A helical minibinder against response regulator PleD

How does a small helical protein cover a hydrophobic patch while accommodating the charges around its rim? That was the problem posed by this site on response regulator PleD from Methanoregula sp. PtaU1.Bin051, where nonpolar side chains lie between a group of aspartates and a basic loop.

Target sequence: MPTILIVDDDPDIADVFRIFLADEGHTALTASGGIQCLKMLQGISPDLILLDLIMHPMDGWTTLKAIKDNPDTKEIPVIMITGKPQFEEERQLYSPLYYEYLTKPIRRTELCAAVNTALSAP

Starting binder, 76 residues: SNLPSLRLASREIARELRKMGVPEREIQRFLRTFESLARGGATQEQLLFAAGDAFGDVDVLRTVVAGIKQFMRRLQ

Structure prediction before any mutation:
Amino acid sequence: MPTILIVDDDPDIADVFRIFLADEGHTALTASGGIQCLKMLQGISPDLILLDLIMHPMDGWTTLKAIKDNPDTKEIPVIMITGKPQFEEERQLYSPLYYEYLTKPIRRTELCAAVNTALSAP
Amino acid sequence: SNLPSLRLASREIARELRKMGVPEREIQRFLRTFESLARGGATQEQLLFAAGDAFGDVDVLRTVVAGIKQFMRRLQ
Repeated sequence: MPTILIVDDDPDIADVFRIFLADEGHTALTASGGIQCLKMLQGISPDLILLDLIMHPMDGWTTLKAIKDNPDTKEIPVIMITGKPQFEEERQLYSPLYYEYLTKPIRRTELCAAVNTALSAP
Repeated sequence: SNLPSLRLASREIARELRKMGVPEREIQRFLRTFESLARGGATQEQLLFAAGDAFGDVDVLRTVVAGIKQFMRRLQ
């Protein structure tokens, strides 16, 4: 059973995503931000990370780079999630590090499809 | 059955969604689902699933989730 780590500082949205993923048969854990995410990764090895871009004090790009700079976690696929495209040049700079980039509003089927594809990639 | 808390939650959710400009048809479609599930004894997770399936806009969804969680707290 795949384990997904949801990194989002909005607990209500994280709850909805967790519930959607559980309906697809995925176990989902949540981290309330980038610092907690990196701490949890010391003790768990998720199969996929859903990473919100806009978080404080550590934003999603900083968190992504930390994940990919660590040999123990760099192979975990990361799907970036954001409310809107804010920085196209910044997104392109980081595109080698993330598997996929989703903009809100995100429908259940869109989220689940992206997750299932990422978990099935060789 | 008679659930004063359910009627209150429905009015509060509808009011907030109208302020956000959600079309009345979408509001009523969700409320029919919400009320049917709640009368059937749905869990908070089942109600949150329905909200997420109904609304993709994050601000709308957050508002509905907050309303559902308030409703569930009143039942305790």

All structures and effects described here were computed by predicting each complex and assessing its interface; none was measured.

Initially, binder helix 3 lay over target Ile19 and Phe20, with salt bridges to target Arg18 and Arg108. Helix 4 covered target Ile13 and Val16 and paired with target Asp10, Asp12 and Asp15. Every mutation was made in the binder, and each variant was built on and compared with the best design so far, the reference.

In the presence of Gly52→Leu/Gly56→Met/Leu61→Trp, predicted binding was greatly diminished. Gly52 in helix 3 and Gly56 in the following loop had only grazed the target, while Leu61 in helix 4 rested on target Ile13 and Val16. Enlarging all three may have crowded the interface, but the variant could not be placed reliably.

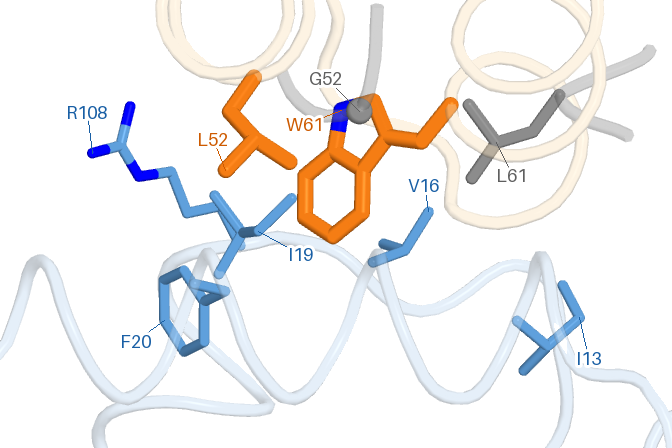
Leu61→Trp and Gly52→Leu near target Ile13, Val16 and Phe20, with old side chains gray, new ones orange and target residues blue. Here and below, any dashes link polar atoms that lie close in one sampled model; the text counts only contacts that most of the models share.

When Glu45→Gly/Lys69→Arg was applied, binding was expected to weaken sharply. Glu45 in helix 3 had formed a salt bridge with target Arg18, and Lys69 in helix 4 had paired with target Asp12 and Asp15. No dependable pose emerged. Glycine removes a charge and favors helices poorly, though the arginine may also have contributed.

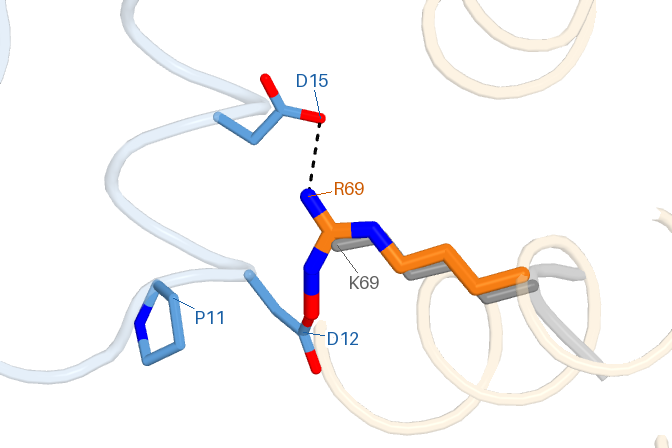
Lys69→Arg beside target Pro11, Asp12 and Asp15.

For Phe49→Trp, the predicted effect on binding was unfavorable. This helix 3 position kept its contacts with target Ile19, Phe20 and Arg108 but lost target Asp23, suggesting that the larger ring fitted less well.

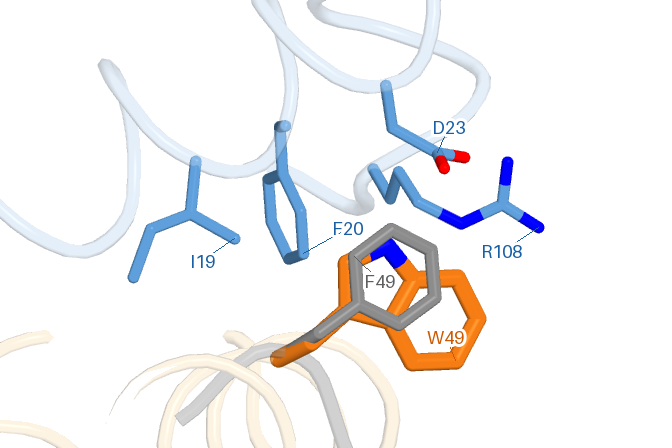
Phe49→Trp among target Ile19, Phe20, Asp23 and Arg108.

Introduced into this binder, Leu61→Pro was a major setback for predicted binding. The complex had no convincing arrangement. Proline lacks the amide hydrogen used in helical hydrogen bonds, so it may have distorted helix 4 besides giving up leucine's fit against target Ile13 and Val16.

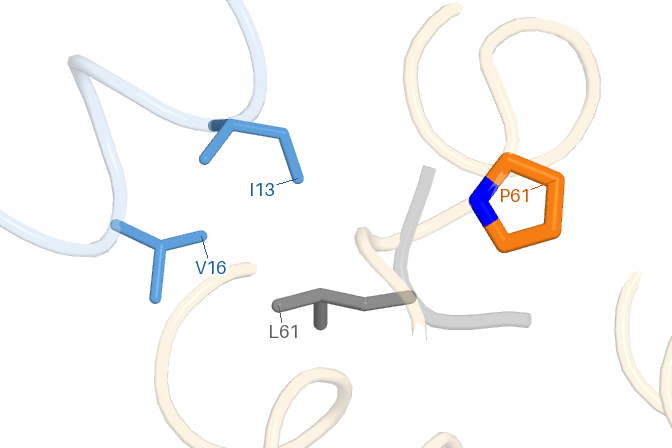
Leu61→Pro superimposed on the reference pose, with target Ile13 and Val16.

With Glu45→Tyr present, modelled binding appeared diminished. The tyrosine still lay against target Ile19 and added a hydrogen bond to its backbone, but the salt bridge to target Arg18 was gone. The charge pair was probably worth more than its replacement.

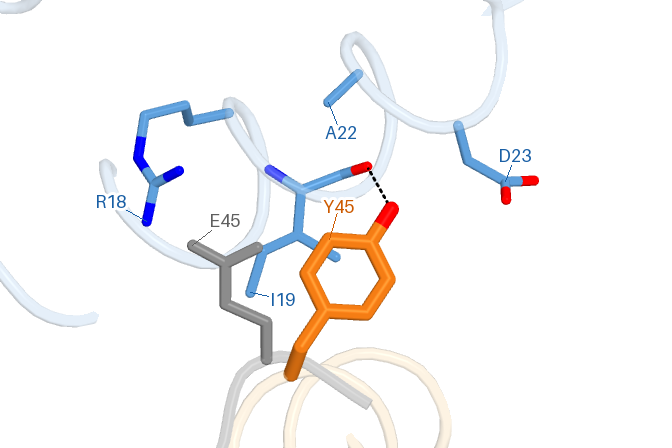
Glu45→Tyr near target Arg18 and Ile19.

When Met20→Phe/Leu61→Lys was applied, binding was predicted to weaken greatly. Binder Met20, in helix 1, had made no consistent contact, whereas Leu61 had covered target Ile13 and Val16. Putting a charge on that nonpolar surface seems the likelier cause, although the pose was too uncertain to confirm it.

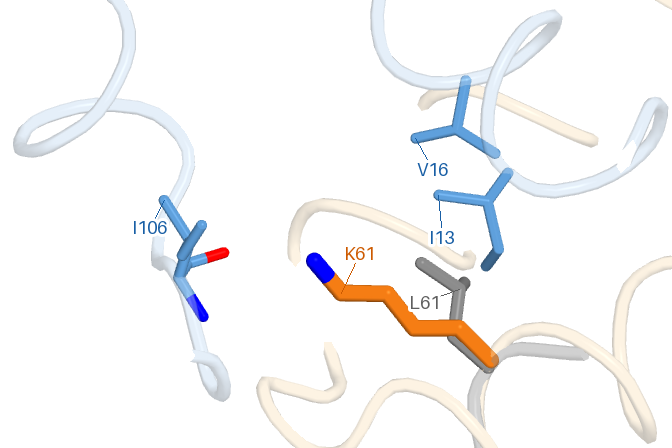
Leu61→Lys superimposed on the reference pose, with target Ile13, Val16 and Ile106.

The computed effect of Val58→Leu/Arg62→Glu, both in helix 4, was unfavorable for binding. The binder shifted, and position 58 left target Ile13 and Lys104 for target Val16, Phe17, Phe20 and Ile106, gaining a backbone hydrogen bond to the last. However, Glu62 put a negative charge beside target Asp10, the arginine's former partner, and binder Asp53 approached target Asp23. Repulsion plausibly outweighed the new packing.

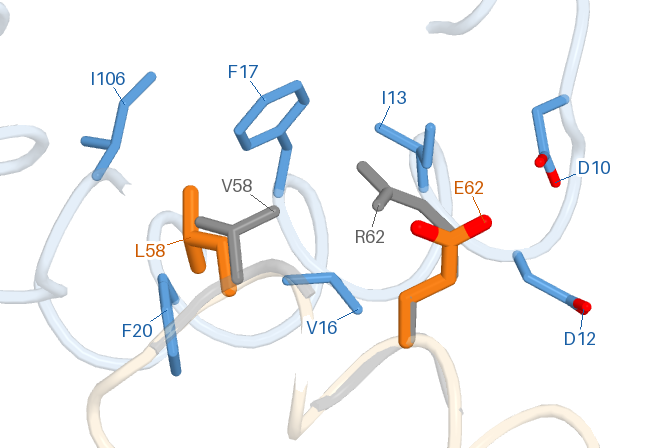
Val58→Leu/Arg62→Glu near target Asp10, Phe17 and Ile106, with the old binder superimposed on the new pose.

Introducing Glu45→Phe/Leu48→Tyr/Arg62→Leu was a large setback for modelled binding. It removed the charges that had paired with target Arg18 and Asp10, and enlarged Leu48, which had sat on target Ile19 from helix 3. No reliable pose remained, perhaps because hydrophobic groups suited the charged rim poorly.

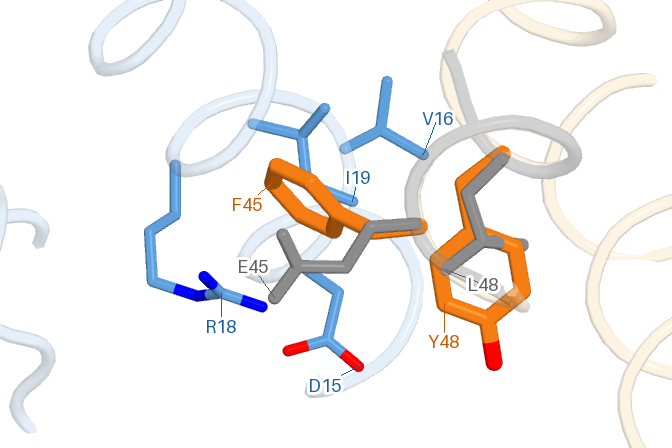
Glu45→Phe and Leu48→Tyr superimposed on the reference pose, with target Asp15, Arg18 and Ile19.

In the presence of Asp57→Thr/Lys69→Asn, predicted binding was greatly enhanced. Loop residue Asp57 had scarcely reached target Pro105, whereas Thr57 lay against target Arg107. Asn69 replaced the salt bridges to target Asp12 and Asp15 with hydrogen bonds. The binder also shifted, letting the backbones of Gly52 and Gly56 hydrogen-bond to target Arg108, while Phe49 traded target Phe20 and Arg108 for Ala22. Closer engagement of the loop may explain the gain, though neither mutation was tested alone. This variant became the reference.

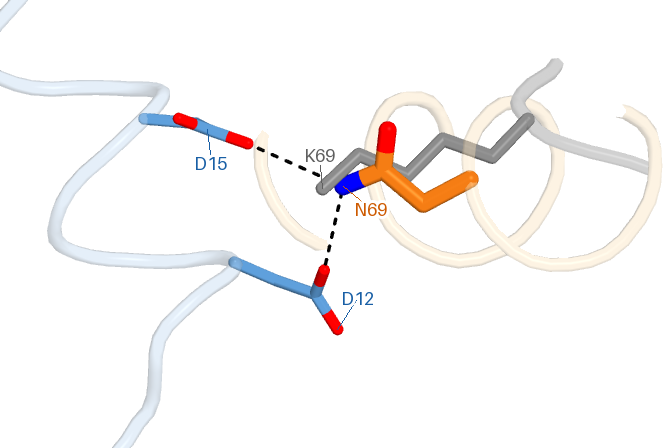
Lys69→Asn facing target Asp12 and Asp15.

When Leu48→Trp was applied, binding was expected to weaken markedly. The indole kept leucine's contact with target Ile19 and reached target Asp15, but binder Phe49 lost target Ala22 and binder Val65 lost target Asp12. So large a ring may have wedged the surfaces apart.

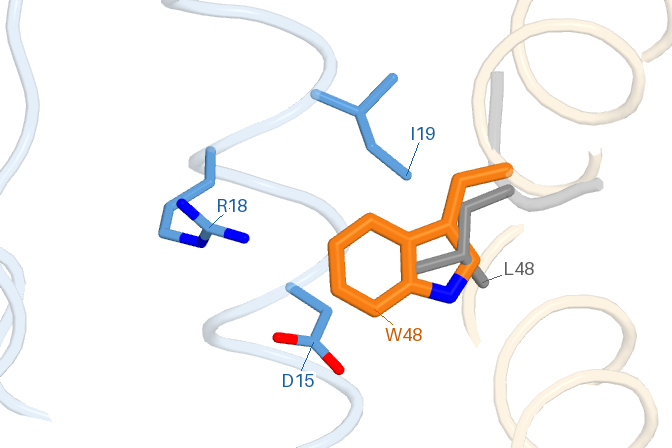
Leu48→Trp beside target Asp15, Arg18 and Ile19.

For Phe49→Met/Arg62→Tyr/Asn69→Asp, the predicted effect on binding was strongly unfavorable. Met49 retained target Ile19 but not Ala22. Tyr62 offered a hydrogen bond to target Asp10 where arginine had made salt bridges to both Asp10 and Asp12, and Asp69 brought a like charge near target Asp12. Together these probably spoiled the match to the acidic edge.

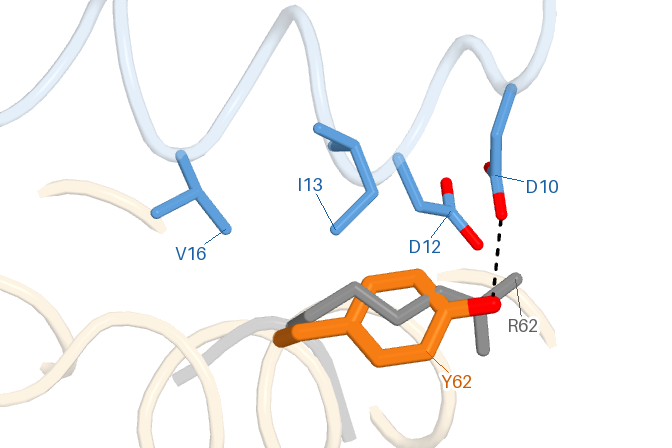
Arg62→Tyr near target Asp10, Asp12 and Ile13.

Introduced together, Arg29→Glu/Gly52→Ala/Asn69→Lys improved predicted binding. Position 52 exchanged its backbone hydrogen bond to target Arg108 for packing against target Phe20, and the restored Lys69 again formed salt bridges with target Asp12 and Asp15. Position 29, in helix 2, made no lasting contact before or after. Either the added methyl or the recovered charge could have helped, and all three mutations were carried forward.

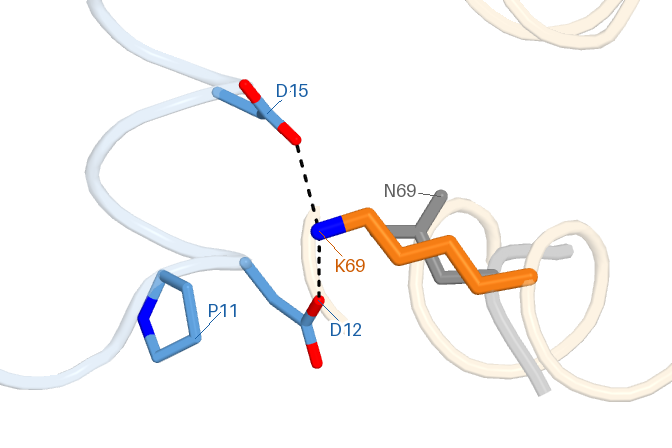
Asn69→Lys beside target Pro11, Asp12 and Asp15.

With Gly56→Phe/Val58→Leu/Arg62→Lys present, modelled binding appeared much diminished. Phe56 kept the backbone bond to target Arg108. Val58 by now sat among target Val16, Phe17, Phe20 and Ile106; leucine lost Phe20 and added target Ile13 and Lys104. Lys62 paired with target Asp10 but no longer with Asp12, perhaps because it lacks arginine's broad guanidinium group. These modest changes only partly explain so large a loss.

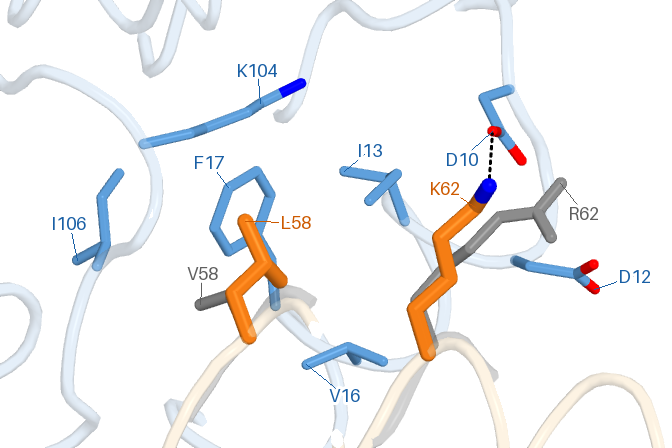
Val58→Leu and Arg62→Lys with target Asp10, Asp12, Phe17 and Ile106.

When Leu48→Phe/Gly56→Glu/Ala66→Arg was applied, binding was predicted to persist about unchanged. Phe48 touched target Asp15 as well as Ile19, and Glu56 leaned on target Arg107 while keeping its backbone bond. In helix 4, Arg66 lay against target Asp12, which alanine had only brushed. The extra contacts brought no evident net benefit, and the reference was retained.

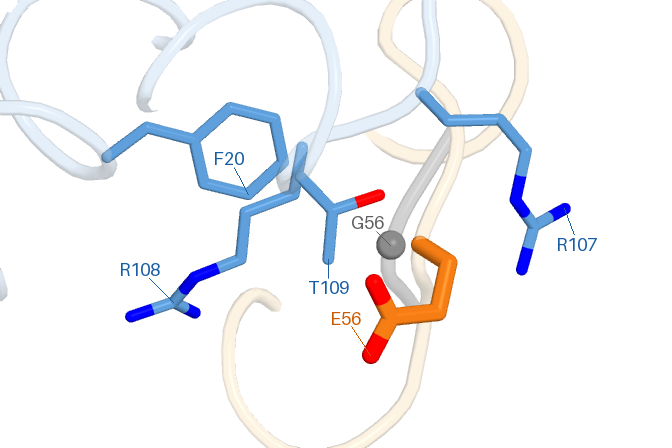
Gly56→Glu near target Arg107 and Arg108.

The computed effect of Leu48→Met/Leu61→Ile/Lys69→Pro was very unfavorable for binding. Met48 kept target Ile19 and added Asp15, and Ile61 touched target Val16 and Phe20 just as leucine had. Pro69, however, lost the salt bridges to target Asp12 and Asp15 and may have disrupted helix 4, making it the likeliest cause.

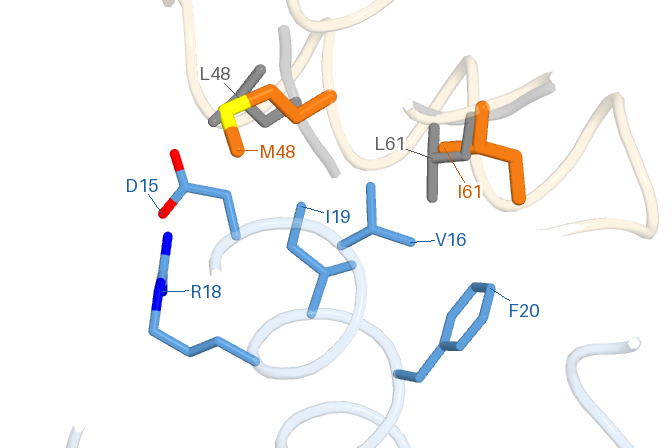
Leu48→Met and Leu61→Ile over target Val16, Ile19 and Phe20.

Introduced alone, Thr57→Glu was an improvement for predicted binding. Threonine had hydrogen-bonded to target Arg107; glutamate instead lay along target Pro105 and hydrogen-bonded to the backbone of target Ile106. Nearby, binder Asp59 gained a salt bridge to target Lys104, although Val58 lost target Phe20. The longer side chain apparently seated the two loops better, and this variant became the reference.

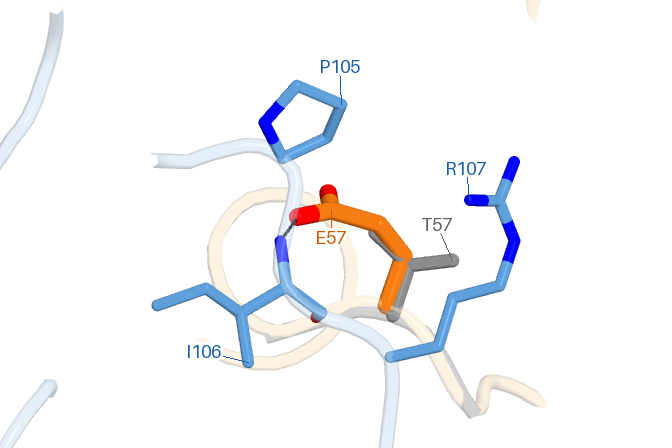
Thr57→Glu alongside target Pro105, Ile106 and Arg107.

In the presence of Gly56→Ala/Leu61→Val, predicted binding was severely diminished. Gly56 had bonded to the backbone of target Arg108, and Leu61 had covered target Val16 and Phe20; the variant gave no trustworthy pose. Since a glutamate at 56 had been tolerated alongside other mutations, suspicion falls more on the shorter, β-branched valine.

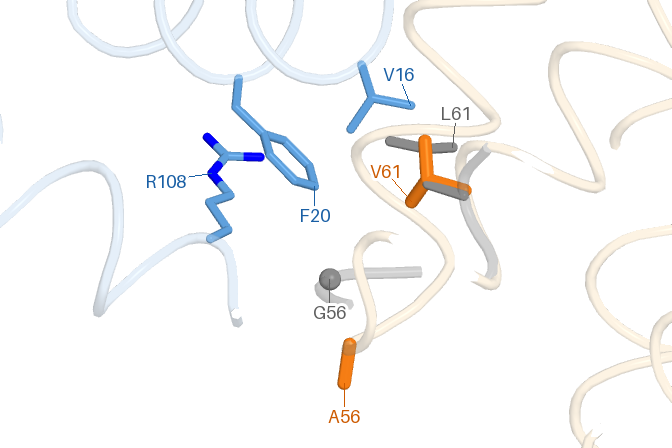
Gly56→Ala/Leu61→Val superimposed on the reference pose, with target Val16, Phe20 and Arg108.

When Glu57→Leu/Leu61→Tyr/Val65→Thr was applied, binding was expected to weaken greatly. Leucine could not reproduce glutamate's hydrogen bond to target Ile106, tyrosine added bulk and a hydroxyl where Leu61 had met the hydrophobic patch, and threonine altered the helix 4 residue resting on target Asp12. With the pose unresolved, their contributions could not be separated.

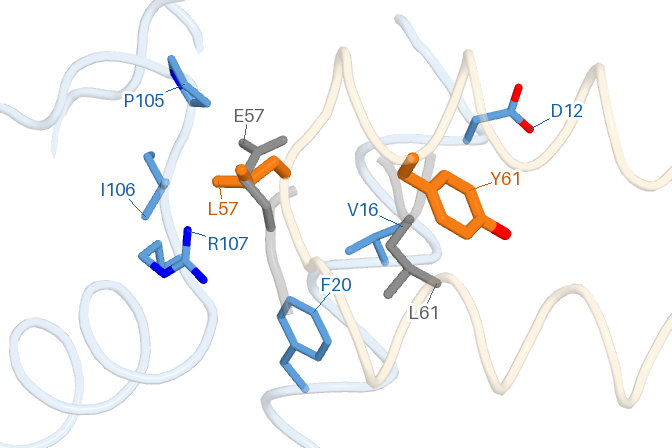
Glu57→Leu and Leu61→Tyr near target Val16, Phe20, Pro105 and Ile106.

The best design overall was the one produced by Thr57→Glu. It differed from the start by Arg29→Glu/Gly52→Ala/Asp57→Glu, had a confidently modelled interface, and was predicted to bind far better.

Final binder: SNLPSLRLASREIARELRKMGVPEREIQEFLRTFESLARGGATQEQLLFAAADAFGEVDVLRTVVAGIKQFMRRLQ

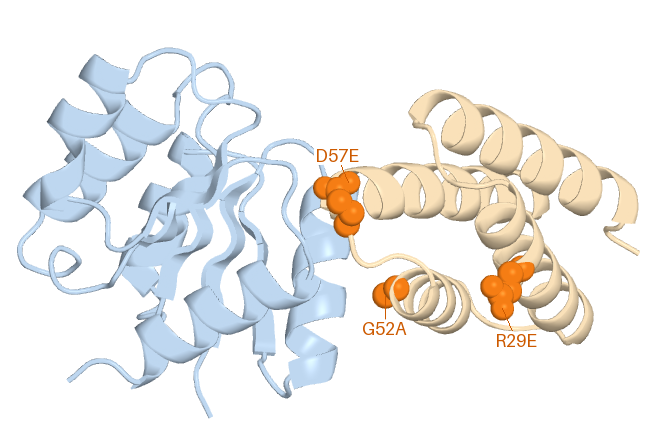
The final complex, with the target pale blue, the binder pale orange and the side chains changed by Arg29→Glu/Gly52→Ala/Asp57→Glu as orange spheres.

For this target, the predictions favored a closely fitted hydrophobic center: binder Leu48 and Phe49 on target Ile19, Ala52 on target Phe20, Val58 against target Val16, Phe17 and Ile106, and Leu61 over target Val16 and Phe20. Around it they favored complementary charges, with binder Arg62 and Lys69 facing target Asp10, Asp12 and Asp15, Glu45 facing target Arg18, and Asp59 facing target Lys104. Asparagine also served at 69 in one improved variant. Along the target's basic loop, they favored hydrogen bonds to the main chain of target Ile106 and Arg108, supplied by Glu57 and the backbones of Val58 and Gly56.

The predictions disfavored tryptophan at 48 or 49, proline in helix 4, acidic residues at 62 or 69, and loss of the charge at 45 or 62. Every variant that replaced Leu61 fared far worse, although only proline was tested alone, so leucine remained the best-supported choice at the center of the patch.